# Shaping a minibinder against an L,D-transpeptidase

A loop arginine marks the site where a helical minibinder meets its target, the L,D-transpeptidase of Nakamurella flava.

Target sequence: MRFDPATATSSFTVTAPPVNPNQAGAAAVQASNPCPATAQACVDLTNEQAWLQSGGAVTYGPVAVTSGEAGSRTRTGTFAVFWKDKDHKSSLFNDAPMPNSVFFDGDIAFHQGSLSRQSNGCIHLSWDASAAFFDALSTGSTVTVFGTPPY

Starting binder: QKEEEEKEEKRLRKRFEKEMFKLMERLDELFAKLRKAGISEEEALKIAFKIDKKKGEEIIDKLGVKSKKFRKKLRKLRVSMFLAWNFQ

Modelled complex:
């Protein structure tokens, strides 16, 4: 059974997509894009960056990320977003807010977090990028994670 | 009156969270600079935590929070946010 995201929304109120903060980087990715065209979000662990795309065309990013540290590596592969939680609370840290969480692999999500420290496996984004990823990705959106982190 | 107070505290808490996220992004930039300059991770985190505490109090003051009980709640939230930001 096929899900067609384009036909799932016959009418929607859309906040204009954020202007892509890295148009030069987007052009570079577009010239040699290793991410499958079917993925809506791409994570390049080697270059520590992620982007959004549609039909293989980069629509946002690439933007800086950090990922899982040695001992808690972010898994590579293709995953599907299964849960989004705008006002997520961290059970590990006394319900600290983790806004714009987009879950794609068990307890692994995109969320706002440090870009100078590695995570326990989640993909850290800046505030603006986390909002952009949250707004653009839906349940069922595909996420492809590839490469090998430099740490 | 109690409902109005709780509504106001909820509003102030959201504003506090927004300001703390902005602060943590700036502290993350500072952390990266300290690491590049050869400061150990432990020492860089200690520096960031001291600034987080000082600036967090300034934010609480700017929001006009007078209640000792509510100020204590915001301080606990600040610490939890710092830990989640840096360790999750």

All structures and binding changes here are computed predictions, not measurements. Each round alters the parent, the best binder so far. Below, residues numbered up to 88 are the binder's, and higher numbers are the target's.

## Round 1: F21M

What happens when methionine replaces Phe21 in helix 1?

Prediction: The modelled interaction gets far weaker. Phe21 rests against the target's Pro97, Pro99, Gln112 and Trp127, whereas the variant cannot be placed reliably. This ring-rich patch probably prefers a flat aromatic to a flexible chain.

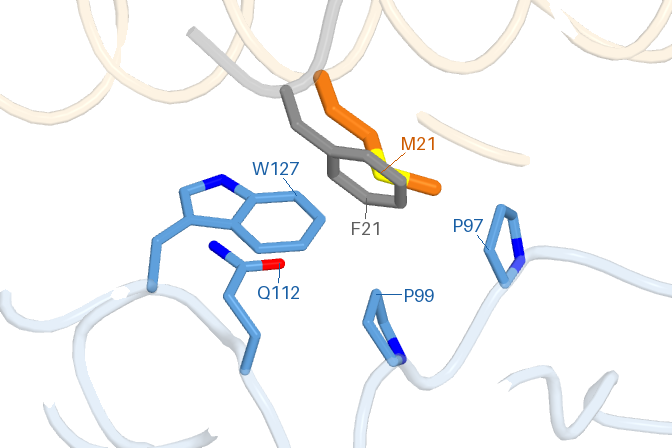
F21M beside Pro97, Pro99, Gln112 and Trp127, with the old side chain gray, the new one orange and target residues blue. Only one of the repeated predictions is pictured each time, with dashes for its possible hydrogen bonds; the text counts only contacts that most of the models share.

## Round 2: Q1N

Does shortening the binder's first side chain matter?

Prediction: The swap is expected to enhance affinity, and Q1N joins the parent. Neither residue touches the target consistently, so the contacts leave this gain unexplained.

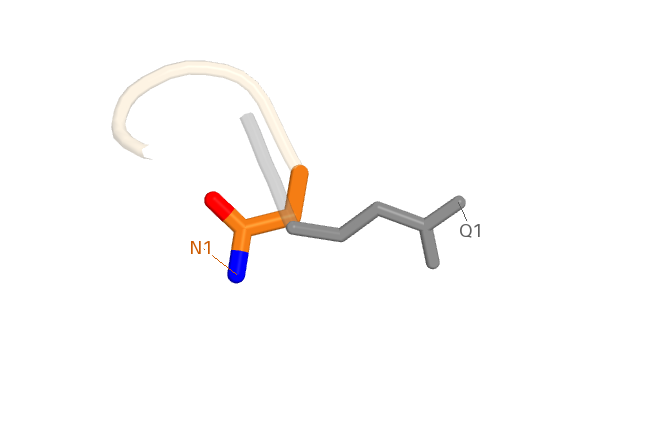
Q1N, with the old binder overlaid on the new pose and no target residue near enough to draw.

## Round 3: Q88R

How does arginine fare at the binder's other end?

Prediction: A large reduction in affinity is expected. Arg88 still meets Phe93 and Met98 and makes a backbone hydrogen bond to His124, but glutamine's bonds to Ser90 and Asn120 disappear. Helix 1 also loses bonds to the target's backbone, suggesting a wider disturbance.

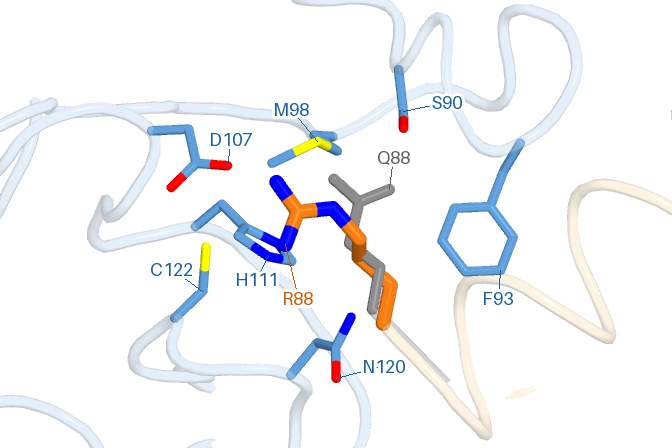
Q88R among target residues including Ser90, Phe93, Met98 and Asn120.

## Round 4: D28T/W85T

What follows from placing threonine in both helix 1 and helix 3?

Prediction: The modelled interaction becomes much weaker, with no dependable placement. In the parent, Asp28 hydrogen-bonds to the Ser114–Ser116 loop and Trp85 lies along Gln112–Ser114. Either loss could be responsible.

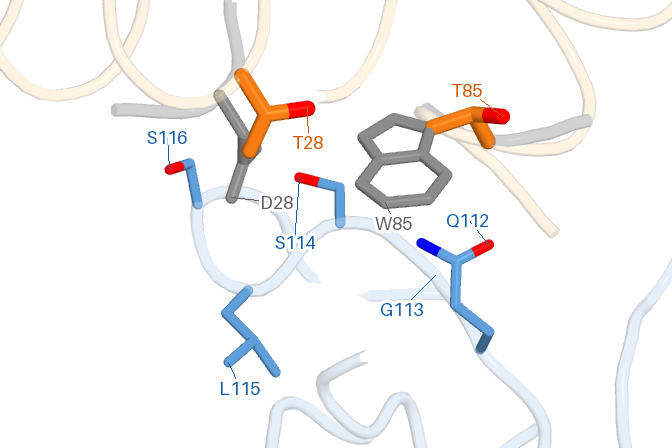
D28T/W85T beside the target stretch from Gln112 to Ser116.

## Round 5: D28S/L83I

What if position 28 takes serine while Leu83, in helix 3, becomes isoleucine?

Prediction: This pair is expected to reduce affinity sharply. The parent's Asp28 bonds and Leu83 contact with Phe93 give way to an uncertain pose. Both variants lacking Asp28 fare badly, hinting that its carboxylate suits the loop's hydroxyls and backbone amides, though neither isolates it.

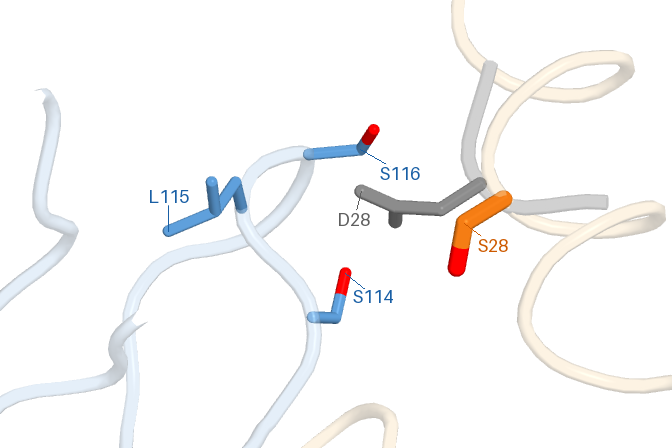
D28S with target Ser114, Leu115 and Ser116.

## Round 6: L45F

What does an aromatic ring do at position 45 in helix 2?

Prediction: Modelled binding stays about level, so Leu45 remains. Leucine leans on Arg117, while phenylalanine only grazes it. Elsewhere, Phe87 gains a backbone bond with Asn120 and Asn86 loses one to Arg117, possibly an even trade.

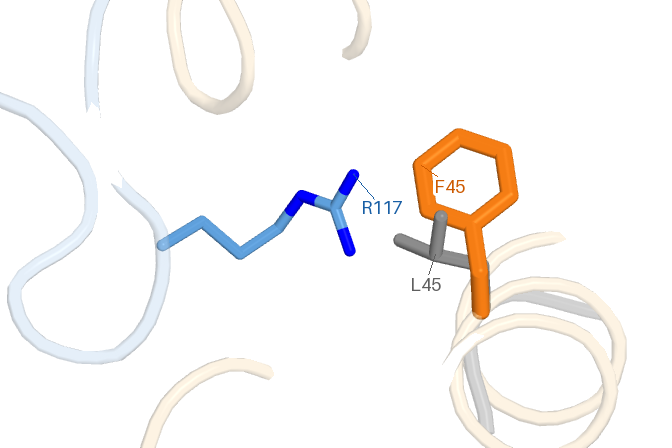
L45F next to target Arg117.

## Round 7: W85Y

How does tyrosine compare with tryptophan in helix 3?

Prediction: The modelled interaction gets stronger, and W85Y is carried forward. Tyr85 preserves the packing along Gln112, Gly113 and Ser114 and the backbone bond with Ser114. New backbone bonds link Asp28 to Ser116 and Phe87 to Asn120, so the smaller ring may let the binder settle more snugly.

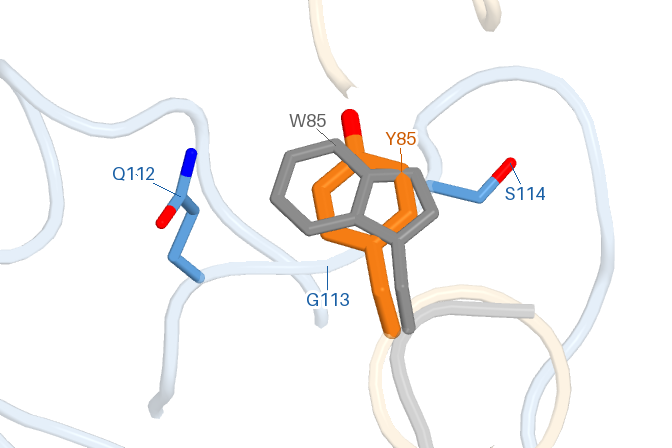
W85Y against target Gln112, Gly113 and Ser114.

## Round 8: L45F

Does phenylalanine at 45 behave differently with Tyr85 present?

Prediction: Expected affinity again hardly moves, and the swap is dropped. Phe45 now lies against Arg117 as leucine does, but backbone bonds to Ser116 and Arg117 go, as does the contact between Phe87 and Phe93. Extra bulk seems to offer nothing here.

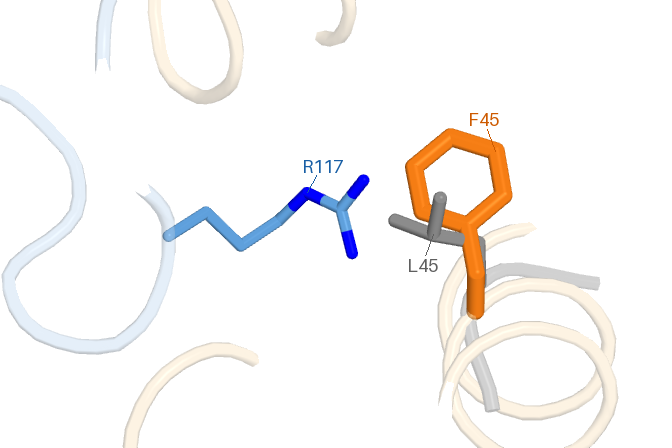
L45F in the Tyr85 parent, beside target Arg117.

## Round 9: A84E

What comes of putting glutamate in place of helix 3's Ala84?

Prediction: The swap is expected to reduce affinity. Alanine touches only Phe93, while glutamate also reaches Ala96 and Met98 and hydrogen-bonds to Ser90. Burying a charge among these largely nonpolar residues may cost more than it earns, and Phe87 also loses its hold on Phe93 and Asn120.

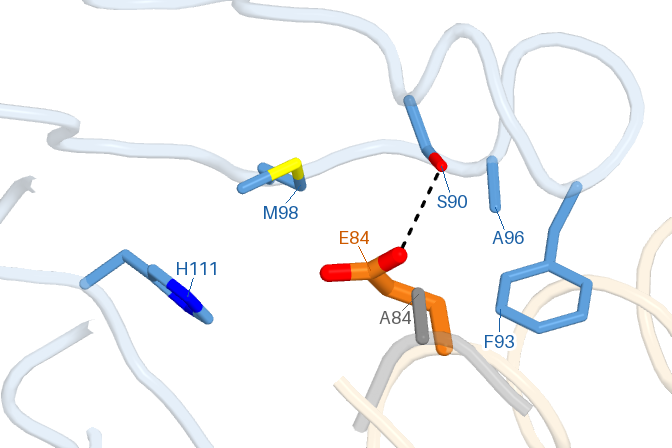
A84E with target Ser90, Phe93, Ala96 and Met98.

## Round 10: Q88H

How does histidine serve as the terminal residue?

Prediction: The modelled interaction weakens. His88 keeps Phe93 and Met98 and bonds with His111 and the Asn120 backbone, but gives up glutamine's Ser90 bond and Leu92 contact. The new partners apparently do not compensate.

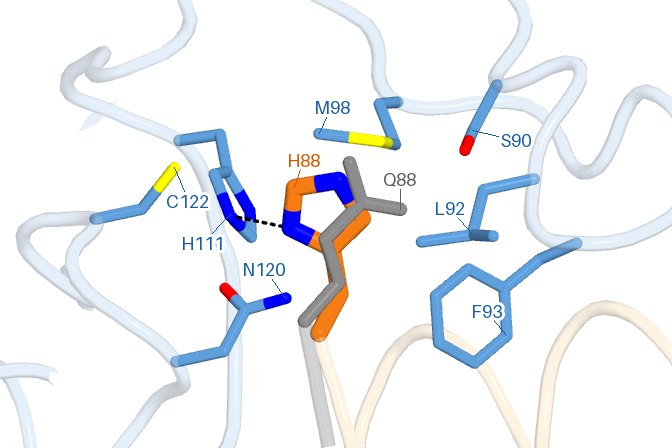
Q88H near target Ser90, Leu92, Phe93, Met98, His111 and Asn120.

## Round 11: Y85L

What happens when position 85 goes from aromatic to aliphatic?

Prediction: A far weaker modelled interaction results. Leu85 retains the backbone bond with Ser114 but no longer packs against that residue, and the bonds from Glu25 to Gln112 and Phe87 to Asn120 vanish. A broad ring probably covers the stretch around Gly113 better than a branched chain.

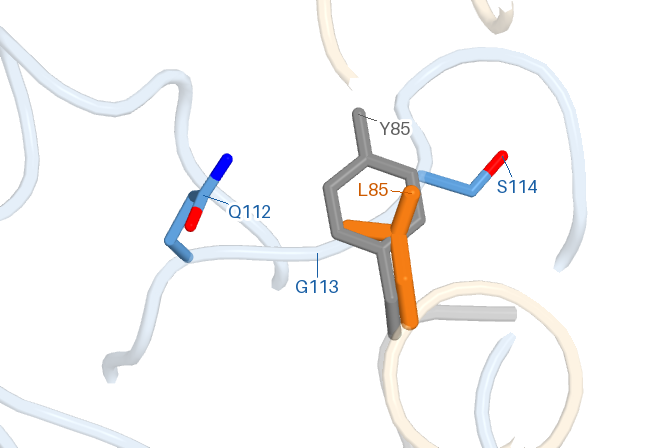
Y85L alongside target Gln112, Gly113 and Ser114.

## Round 12: E25N

What is the effect of a shorter, neutral residue at position 25 in helix 1?

Prediction: Computed affinity is essentially unchanged, and Glu25 stays. Asn25 keeps the hydrogen bond to Gln112 but not the one to the Trp127 backbone, suggesting that the latter bond and the charge are dispensable.

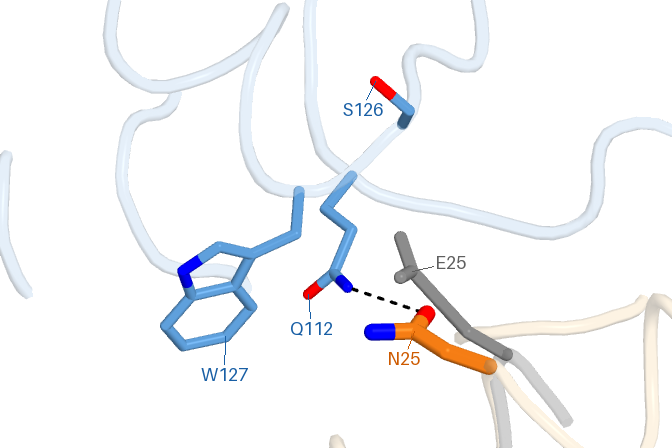
E25N with target Gln112, Ser126 and Trp127.

## Round 13: F87T/Q88Y

What if the binder ends in threonine and tyrosine?

Prediction: Together the swaps are expected to reduce affinity. Thr87 holds the backbone bond with Asn120 but lacks phenylalanine's contacts with Phe93 and Arg117. Tyr88 packs much like glutamine, without the Ser90 bond. This round cannot separate the two effects.

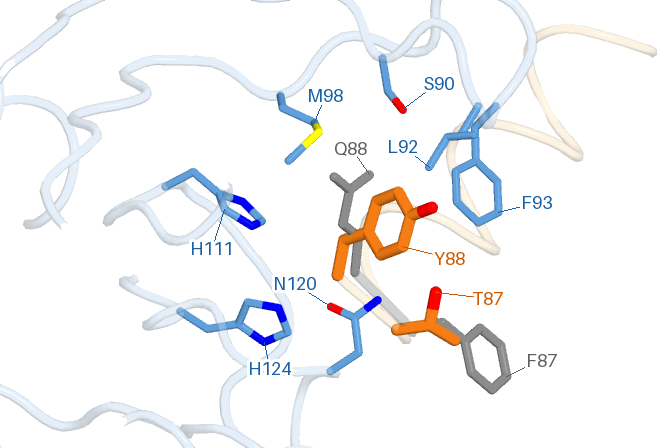
F87T/Q88Y amid target Ser90, Leu92, Phe93, Met98 and Asn120.

## Round 14: L45A/A48Q

What comes of trimming Leu45 while lengthening Ala48, a turn along helix 2?

Prediction: The modelled interaction strengthens, and both swaps enter the parent. Ala45 scarcely reaches Arg117, but Gln48 hydrogen-bonds to it, where Ala48 has no stable contact. Asn86 also gains a bond to Arg117, and Arg35 one to the Ser116 backbone, although some other helix 1 contacts lapse. Polar partners may suit the arginine's charged tip, but neither swap can be credited alone.

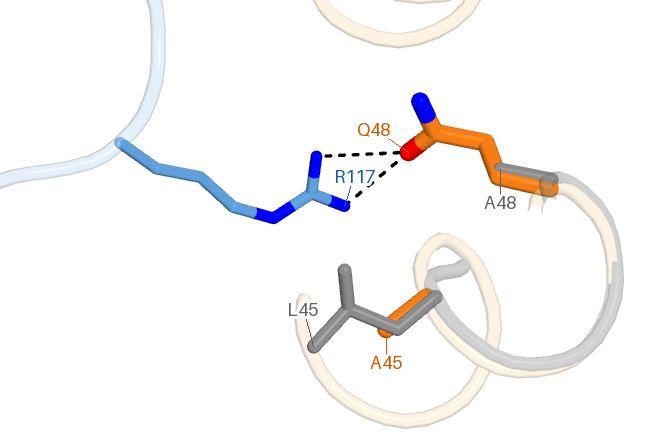
L45A/A48Q around target Arg117.

## Round 15: Q88Y

How does the terminal tyrosine do with Phe87 left in place?

Prediction: On its own, Q88Y is expected to reduce affinity. The ring keeps Leu92, Phe93 and Met98 and adds contact with Asn120, yet forfeits the Ser90 hydrogen bond, a plausible source of the decline.

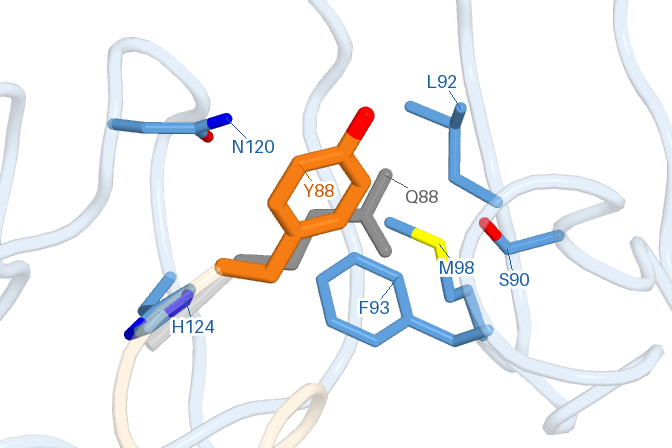
Q88Y with target Ser90, Leu92, Phe93, Met98 and Asn120.

## Round 16: A84L/Q88L

What do leucines at both 84 and 88 bring?

Prediction: The modelled interaction holds roughly steady, so the parent stands. Leu84 extends beyond Phe93 to Ala96 and Met98. Leu88 touches Phe93 and Asn120 but loses Ser90, Leu92 and Met98. Nonpolar packing at 84, or new Arg13 bonds to the Asn94 and Asp95 backbone, might offset that loss, though neither swap is tested separately.

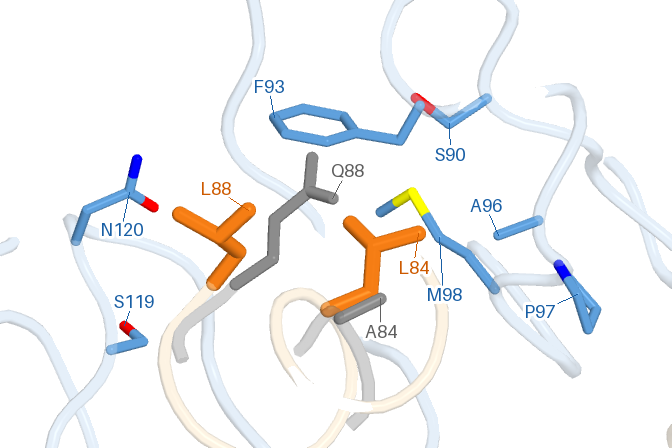
A84L/Q88L near target Ser90, Phe93, Ala96, Met98 and Asn120.

## Round 17: A32L

Does enlarging Ala32 in helix 1 make a difference?

Prediction: Little change in affinity is expected, and the swap is not kept. Leu32 sits against Ser116, which alanine only brushes, while Arg35 loses its bond to that serine's backbone. The effects may cancel.

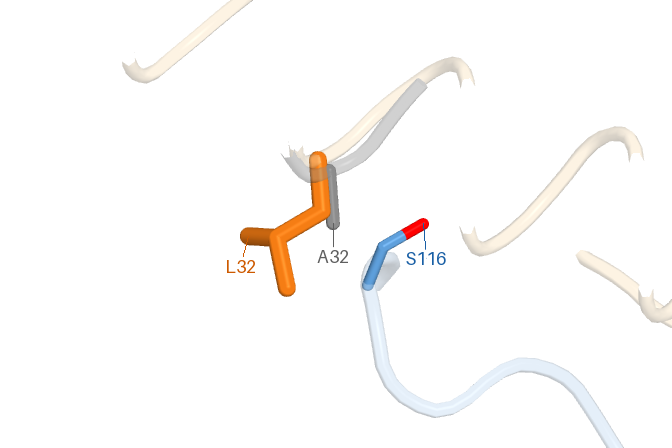
A32L beside target Ser116.

## The resulting design

The best design carries Q1N/L45A/A48Q/W85Y, and its modelled interaction is far stronger than the starting binder's, with a confidently predicted interface.

Final binder: NKEEEEKEEKRLRKRFEKEMFKLMERLDELFAKLRKAGISEEEAAKIQFKIDKKKGEEIIDKLGVKSKKFRKKLRKLRVSMFLAYNFQ

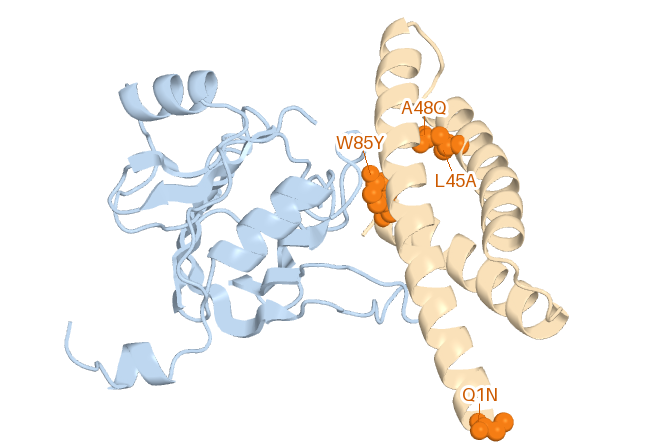
The whole final complex, with the target pale blue, the binder pale orange and side chains that differ from the start as orange spheres.

## What this target wants

The predictions favor aromatic rings at two binder positions: phenylalanine at 21, against the target's prolines and Trp127, and tyrosine at 85, along Gln112–Ser114. They also favor glutamine at 88, reaching Ser90, and probably aspartate at 28, facing Ser114–Ser116, although that evidence comes from paired swaps. Around Arg117, the preferred arrangement is Ala45 with Gln48, alongside a Glu41 salt bridge, an Asn86 hydrogen bond and Phe87 packing. Asn1 helps for no visible reason, while positions 25 and 32 tolerate the swaps tried.

The models argue against removing the rings at 21 and 85, placing a negative charge at 84, or ending the chain in arginine, histidine or tyrosine. Added contacts alone are a poor guide, since a larger side chain can touch more of this target without improving predicted affinity.